The target, an archaeal NAD(P)H dehydrogenase (quinone): MTEPKILIVYASRTGNTEKLAQAIAEGVKNVGGVSVELKRAKDTKPPDAGADAFAFGSHSAFEYMAGELKSLFEDFYPVRDKLAGKPVLLFTTGQGGQSSALASMDKVVGVFNPSWVKPGVAVQGSPKDADKANAREMGKKLAEAAKKKTK

The starting design, a helical minibinder of 85 residues: QSLEEFKEEAKELLEEGKMDEYMDVLAAIFELMEDEIPSEEFYDDLKKDFDKYKDKFEELGLGKIVKIAEKYLDYLKKKIEEANQ

Backbone model:
Amino acid sequence: MTEPKILIVYASRTGNTEKLAQAIAEGVKNVGGVSVELKRAKDTKPPDAGADAFAFGSHSAFEYMAGELKSLFEDFYPVRDKLAGKPVLLFTTGQGGQSSALASMDKVVGVFNPSWVKPGVAVQGSPKDADKANAREMGKKLAEAAKKKTK
Amino acid sequence: QSLEEFKEEAKELLEEGKMDEYMDVLAAIFELMEDEIPSEEFYDDLKKDFDKYKDKFEELGLGKIVKIAEKYLDYLKKKIEEANQ
């Protein structure tokens, strides 16, 4: 019996996006019956596309996703069939550009034909308690979606 | 990591031609500053380095992101000028 594996990938330089990723991971763990791994985008490689569900997170780089996350999606393009139909949650942080950054990710990841877990999470600045609570709820939804796909 | 450490990292990335990584570090500088206003010297160093490589960003297809970053820098300069009144 194999538990679904959830991969949470993030690009973070100040720690804000990492904090949001950690809150999502907490929500995933609270569901049980799944495994979760957090990885920085720069450490994520094409074999990682083999996970059962994903969260992708970025700080806003001037209203766009971080360059290292864009590079990861370019590396995933040749293996994109592995992401098709899998649950995906998107998240961002930023100082006024976080919603636009989220939209930029939505467009790129949409090419992979995922099973969206929405809404995505966009937070201004450092995540507050309410932001973390929402992130935990979205992590729960991601884990529930992953378990549904594997029966 | 302090603002000065990020500024030095940004300069190194520009000199190495790592423009995507530079943009990420520049964004981190703005994120770490939040509402604080830096010294005029800090801004001048940052702006000088940005301007020196601006044409290279266009060659690499980063023109849209560079224009947005330039607006953030212009806003920061305006805040510094207002604080010095």

The site consisted mostly of target loops, one bearing R13 and T14 and another running from S60 to A66, bordered by strand residue H59 and helix residues N16, G67 and E68. Target F62 lay among binder M23, L26, A27 and F30 of helix 2 and I65, I68, A69 and Y72 of helix 4. Binder D24 hydrogen-bonded to the backbone of target G67, and binder E31 to target T14 and N16. Target R13 formed a salt bridge with binder E9 and rested against binder F6 and A28.

All structures and binding effects described here were predicted by computation, not measured.

## Step 1: L26M+E31S

Computed binding went down sharply with L26M+E31S. In binder helix 2, L26 had touched target F62, and E31 had hydrogen-bonded to target T14 and N16. The variant could not be placed reliably on the target. Serine was probably too short to keep those bonds, though the two mutations were not separated.

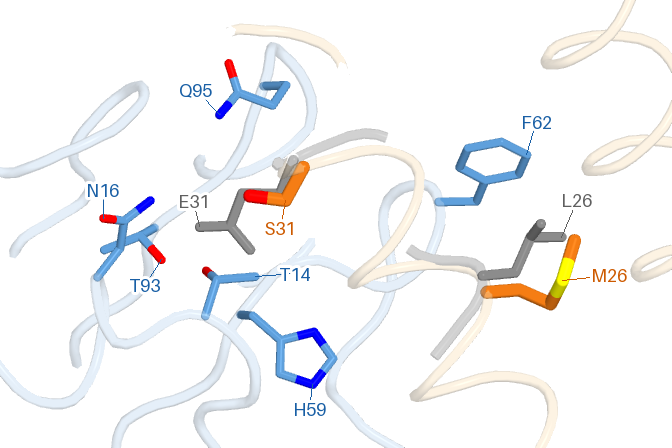
Binder E31S+L26M near target T14, N16 and F62, with old side chains in gray, new ones in orange and target residues in blue. Throughout, dashed lines are the polar contacts of just the one model drawn; the description keeps to bonds found in a majority of the models.

## Step 2: F6Y+D24L+A27I

F6Y+D24L+A27I came out far behind in the prediction, with no dependable binding mode. Binder F6 had leaned on target R13, and binder A27 on target A61 and F62. Leucine could not reproduce the hydrogen bond from binder D24 to target G67, and isoleucine may have overfilled the alanine's space.

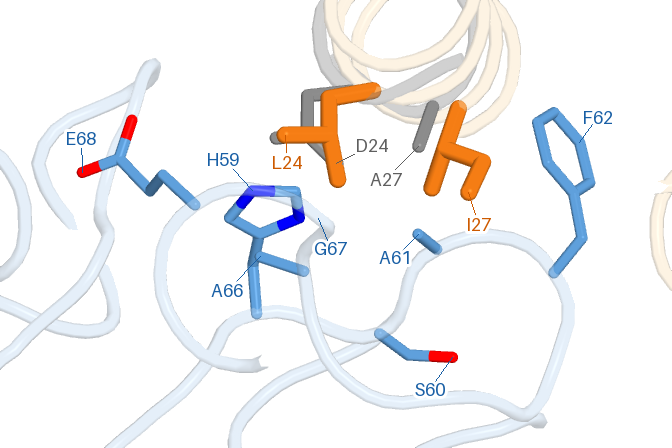
Binder D24L+A27I, overlaid on the earlier pose, near target A61, F62 and G67.

## Step 3: A27S+F30E+I68L

Predicted binding was greatly reduced by A27S+F30E+I68L, and the binder's position became uncertain. All three original residues had contacted target F62. Putting a carboxylate in place of a phenyl ring beside that hydrophobic side chain seemed the likeliest cost, although the other mutations may have added to it.

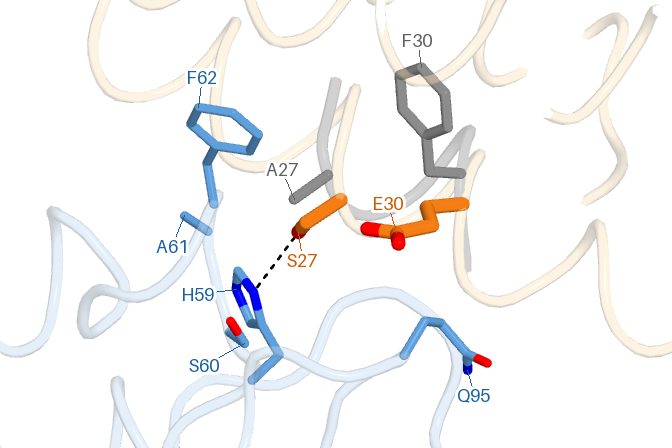
Binder A27S+F30E beside target S60, A61 and F62.

## Step 4: F57I+I68V

With F57I+I68V, computed binding went up, and this variant became the working design. In binder helix 4, the smaller V68 kept the isoleucine's contacts with target F62 and E63. Binder position 57, in helix 3, made no lasting target contact before or after. Binder I65 no longer touched target F62, and binder E31 lost its packing against target N16. These contacts did not explain the gain.

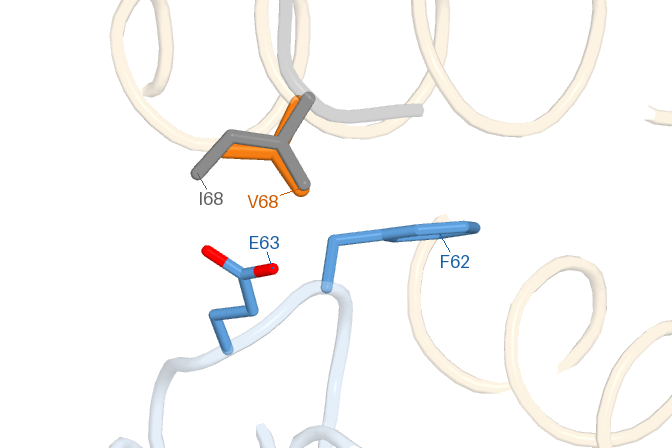
Binder I68V next to target F62 and E63.

## Step 5: Y22F+I65L+V68R

Y22F+I65L+V68R fell far behind the working design in the prediction and gave no trustworthy complex. Binder Y22 had lacked a steady target contact, while I65 had touched target Y64, and V68 target F62 and E63. Arginine might in principle pair with target E63, but its bulk and charge may have disturbed the pocket around target F62.

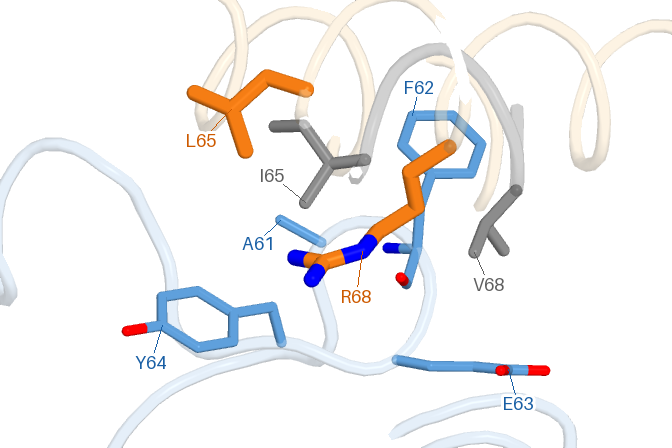
Binder I65L+V68R, superimposed on the earlier pose, with target F62, E63 and Y64.

## Step 6: M23Y+D24L+V25E

A large drop in computed binding followed M23Y+D24L+V25E, and the pose was unresolved. Binder M23 had lain against target F62, and binder V25 had only grazed target R13. Binder D24 had hydrogen-bonded to the backbone of target G67 and E68. As in step 2, leucine offered that backbone no polar partner, a plausible shared cause.

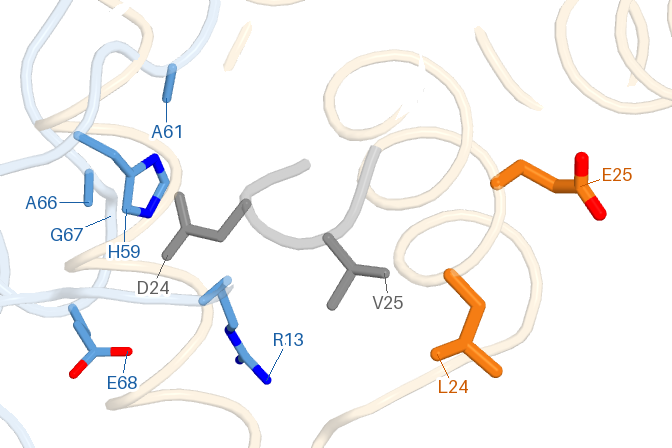
Binder D24L+V25E, placed on the earlier pose, near target R13, G67 and E68.

## Step 7: E21N+A28M

E21N+A28M strongly reduced predicted binding, leaving no reliable placement. Both helix 2 residues of the binder had faced target R13, E21 marginally and A28 closely. Methionine may have been too long for that gap, and removing a negative charge near the arginine could also have mattered.

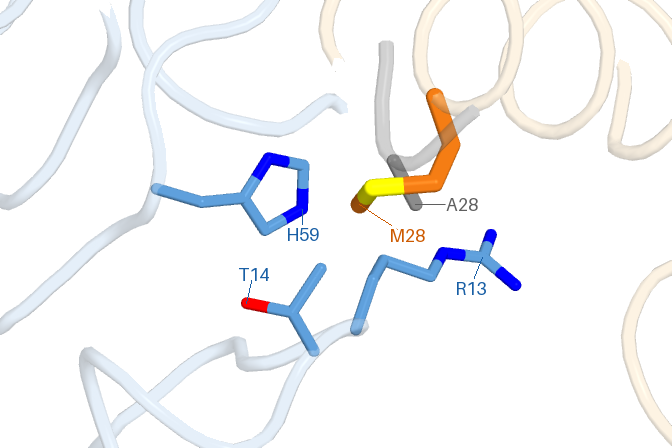
Binder A28M with target R13, T14 and H59.

## Step 8: D20E+I65Q

Predicted binding was improved by D20E+I65Q, and both mutations entered the working design. Binder D20 had only skimmed target G67 and S71, whereas glutamate, one methylene longer, reached target K70 to form a salt bridge. Binder Q65 kept the contact with target Y64 and regained one with target F62, showing that a polar side chain could also pack there. Either change could have supplied the gain.

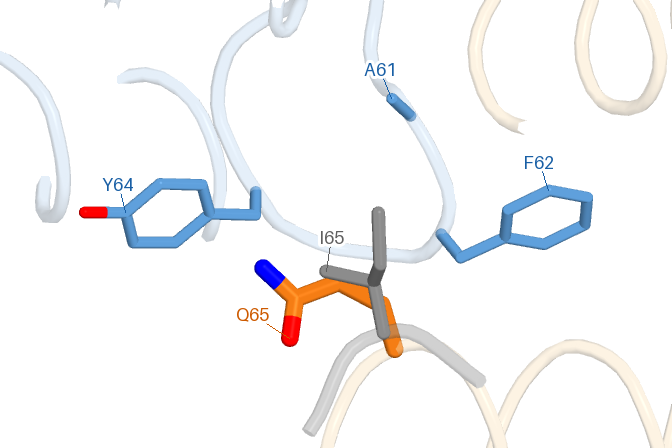
Binder I65Q beside target A61, F62 and Y64.

## Step 9: D24Q+Y72T

After D24Q+Y72T, computed binding went far down and no convincing pose remained. Glutamine removed the like-charge pairing of binder D24 with target E68, but was perhaps the wrong length and charge for the target backbone at G67 and E68. Threonine also took away the ring that binder Y72 had set against target F62.

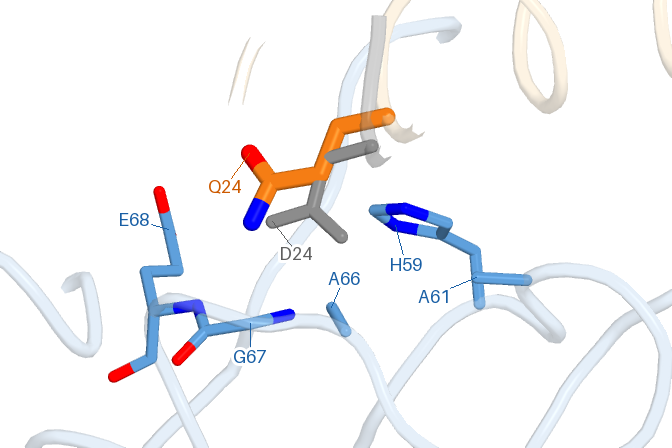
Binder D24Q near target H59, A66, G67 and E68.

## Step 10: F6L+F30E

F6L+F30E finished far behind in the prediction. Binder L6 kept only a faint contact with target R13. Binder E30 still touched target F62 and added hydrogen bonds to its backbone and to target S60. The pose shifted, bringing binder Q1 to target R13 and binder E34 to target N16 and G125. Meanwhile binder E20, M23 and D24 lost their contacts with target K70, F62 and H59, respectively. The new polar contacts apparently did not make up for the disturbed fit.

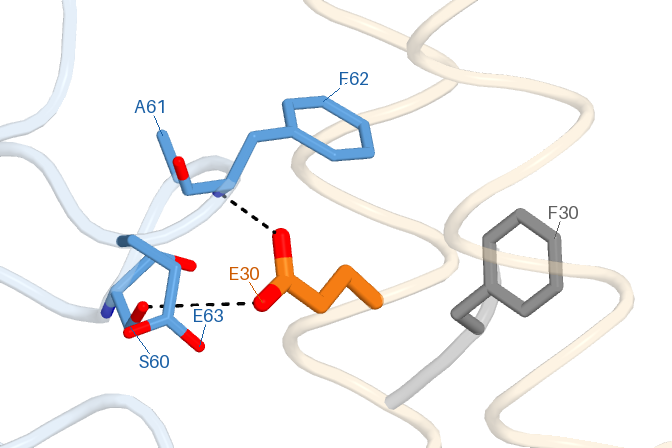
Binder F30E with target S60, A61 and F62.

## Step 11: F6Q+V25Y+F30M

Predicted binding was much reduced with F6Q+V25Y+F30M. Target R13 gained packing from binder Y25 but lost both its contact with binder position 6 and its salt bridge with binder E9. Target F62 still met binder position 30, now methionine, but parted from binder Q65. Binder E31 picked up target Q95. The losses around the target's R13 and F62 probably outweighed the additions.

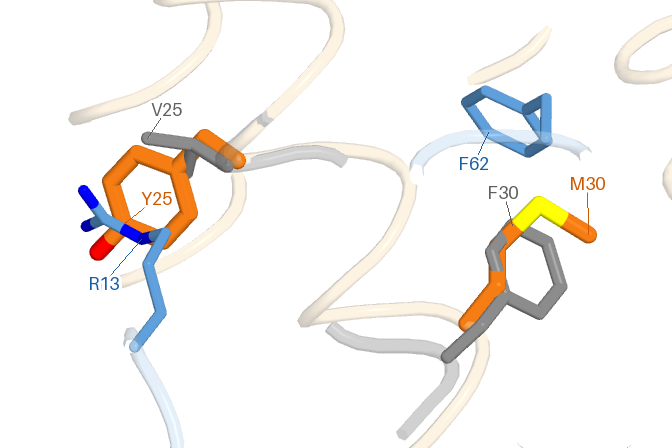
Binder F30M+V25Y with target F62 and R13.

## Step 12: E31P+A69S

E31P+A69S sent computed binding steeply down, with no credible docking. Proline could not make the hydrogen bonds from binder E31 to target T14 and N16, and it tends to break helices. Serine at binder position 69 also put a hydroxyl where alanine had met target F62.

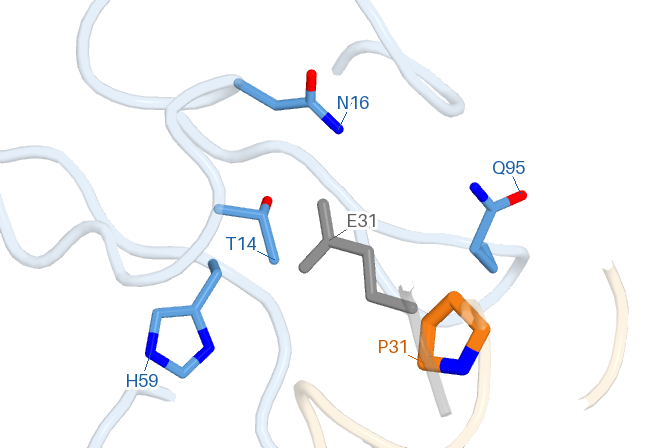
Binder E31P, overlaid on the earlier pose, near target T14, N16 and Q95.

## Step 13: A27L+V68E+A69L

The prediction put A27L+V68E+A69L far behind and did not settle on a pose. All three binder positions had bordered target F62. The leucines may have filled the room that the alanines left for its ring, while glutamate brought a like charge toward target E63.

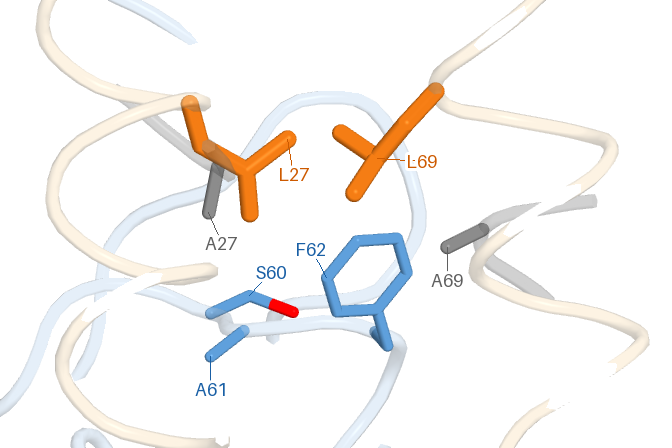
Binder A27L+A69L near target S60, A61 and F62.

## Step 14: L62M+K64R+K79R

L62M+K64R+K79R came out ahead in the prediction and was carried into the working design. None of these binder helix 4 positions held a steady target contact before or after. Elsewhere, binder E34 began to touch target Q95. An indirect effect on the helical bundle was possible, but the contacts gave no clear explanation.

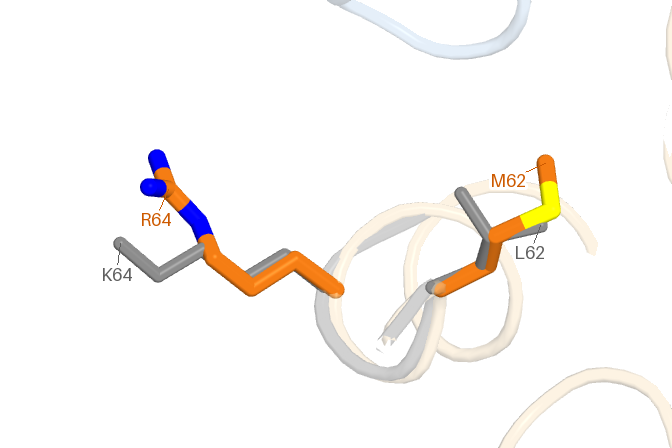
Binder L62M+K64R, with no target residue near enough to be drawn.

## Step 15: A27S+L32M

Computed binding went down with A27S+L32M. Binder S27 kept the alanine's contacts with target A61 and F62, while binder M32 only brushed target T14, where leucine had fitted closely. The looser contact, or the cost of burying a hydroxyl, could account for the decline.

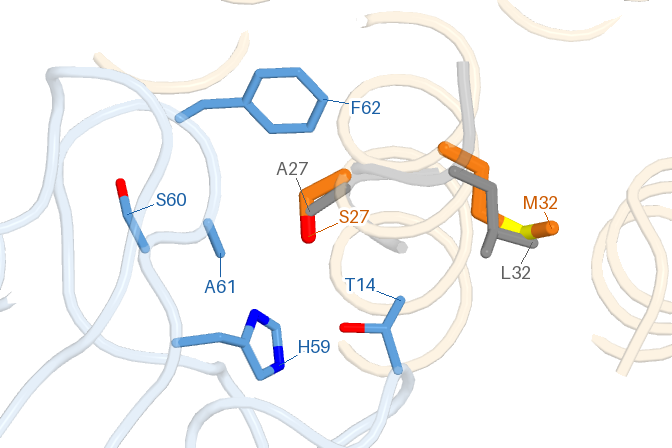
Binder A27S+L32M near target T14, A61 and F62.

## Step 16: Q65R+Y72V

Q65R+Y72V reduced predicted binding. Binder R65 lay against target F62 and Y64 as glutamine had, and binder E31 gained a contact with target Q95. Binder V72, however, scarcely reached target F62. Losing the tyrosine ring was the likelier cause, consistent with step 9, though neither step isolated it.

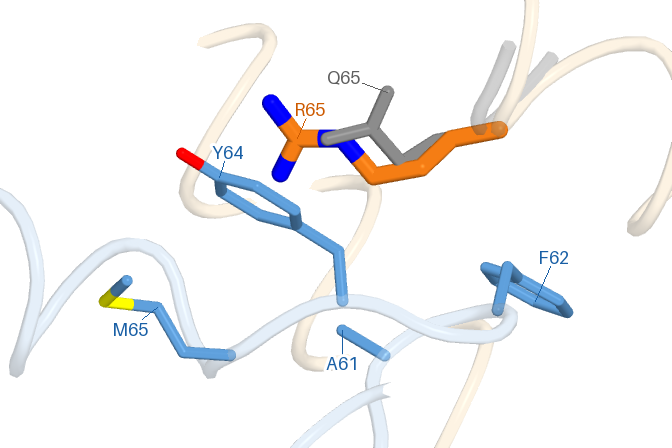
Binder Q65R beside target F62, Y64 and M65.

## Step 17: E21W+E31S+E34Q

For E21W+E31S+E34Q, computed binding went down heavily and the complex was poorly defined. Binder E21 had made no steady target contact, and binder E34 had touched target Q95. Binder E31 had hydrogen-bonded to target T14, and as in step 1, serine probably lacked the reach to replace it.

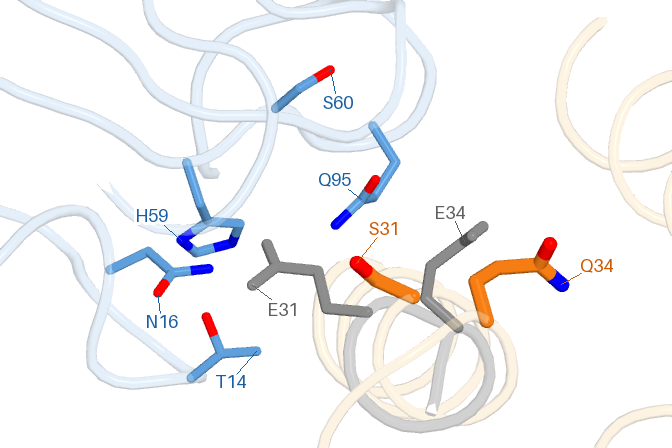
Binder E31S+E34Q near target T14, N16 and Q95.

## Step 18: L26M+E31H

The pair L26M+E31H came out behind in the prediction. Binder M26 stayed against target F62. Binder H31 still touched target T14 but hydrogen-bonded to target Q95 instead. Binder F6, E20 and L32 lost their contacts with target R13, G67 and T14, respectively. The setback was milder than with L26M+E31S, suggesting that histidine was a better substitute than serine, although the working design had changed in between.

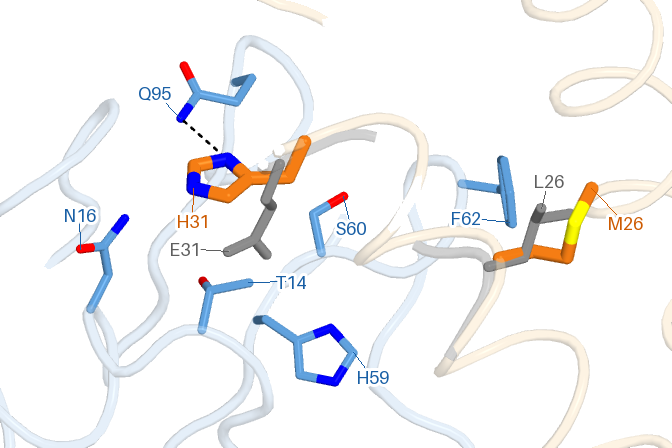
Binder E31H+L26M with target T14, F62 and Q95.

## Step 19: V25L+A27S

Predicted binding was reduced by V25L+A27S. Binder L25, like valine, only grazed target R13. Binder S27 stayed against target A61 and F62 and added a hydrogen bond to target H59, but binder D24 lost its contact with that histidine, and binder F6 left target R13. Taken with steps 3 and 15, this suggested that even serine suited position 27 less well than alanine.

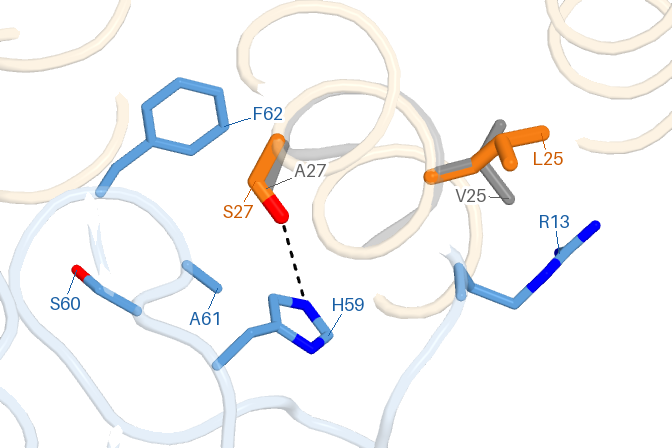
Binder A27S+V25L near target R13, H59, A61 and F62.

## The final design and what the predictions favored

The best design overall was the working design from step 14: QSLEEFKEEAKELLEEGKMEEYMDVLAAIFELMEDEIPSEEFYDDLKKDFDKYKDKIEELGMGRQVKVAEKYLDYLKKRIEEANQ

It carried D20E+F57I+L62M+K64R+I65Q+I68V+K79R and came out far ahead of the start in the prediction, with a confidently modelled interface.

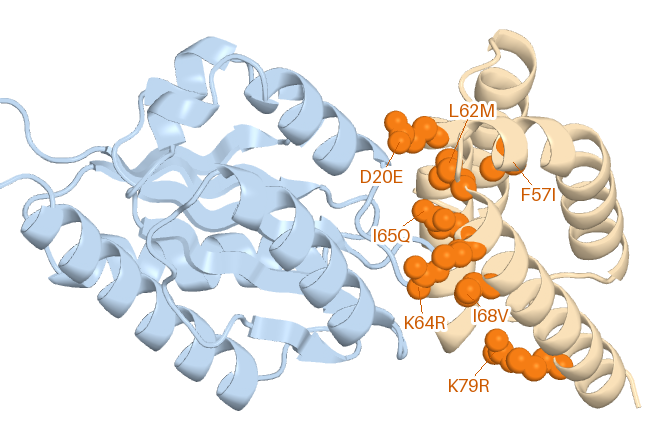
The whole final complex, with the target in pale blue, the binder in pale orange and side chains that differ from the start as orange spheres.

Mutations always came in groups, so preferences at single positions remained inferences. The predictions favored a mostly hydrophobic pocket for target F62, with binder M23, L26 and V68 as lining, aromatic rings at F30 and Y72, and alanines at 27 and 69 to leave room. Glutamine suited the rim at binder position 65, beside target Y64.

Around that pocket, they favored aspartate at binder position 24 for the backbone of target G67 and E68, despite the nearby like charge, and binder E31 and L32 at target T14. Target R13 was best served by binder F6, acidic E9 and small A28. Binder E20 arrived in a favorable step, although in the final model it lay against target G67 and its salt bridge to target K70 was no longer evident.

The predictions disfavored variants that enlarged the binder's interface alanines, put charge at its positions 30 or 68, removed the rings at 6, 30 or 72, or replaced D24 or E31, even when new hydrogen bonds appeared. Predicted binding improved when that core was kept and the changes were conservative, at the rim or away from the interface.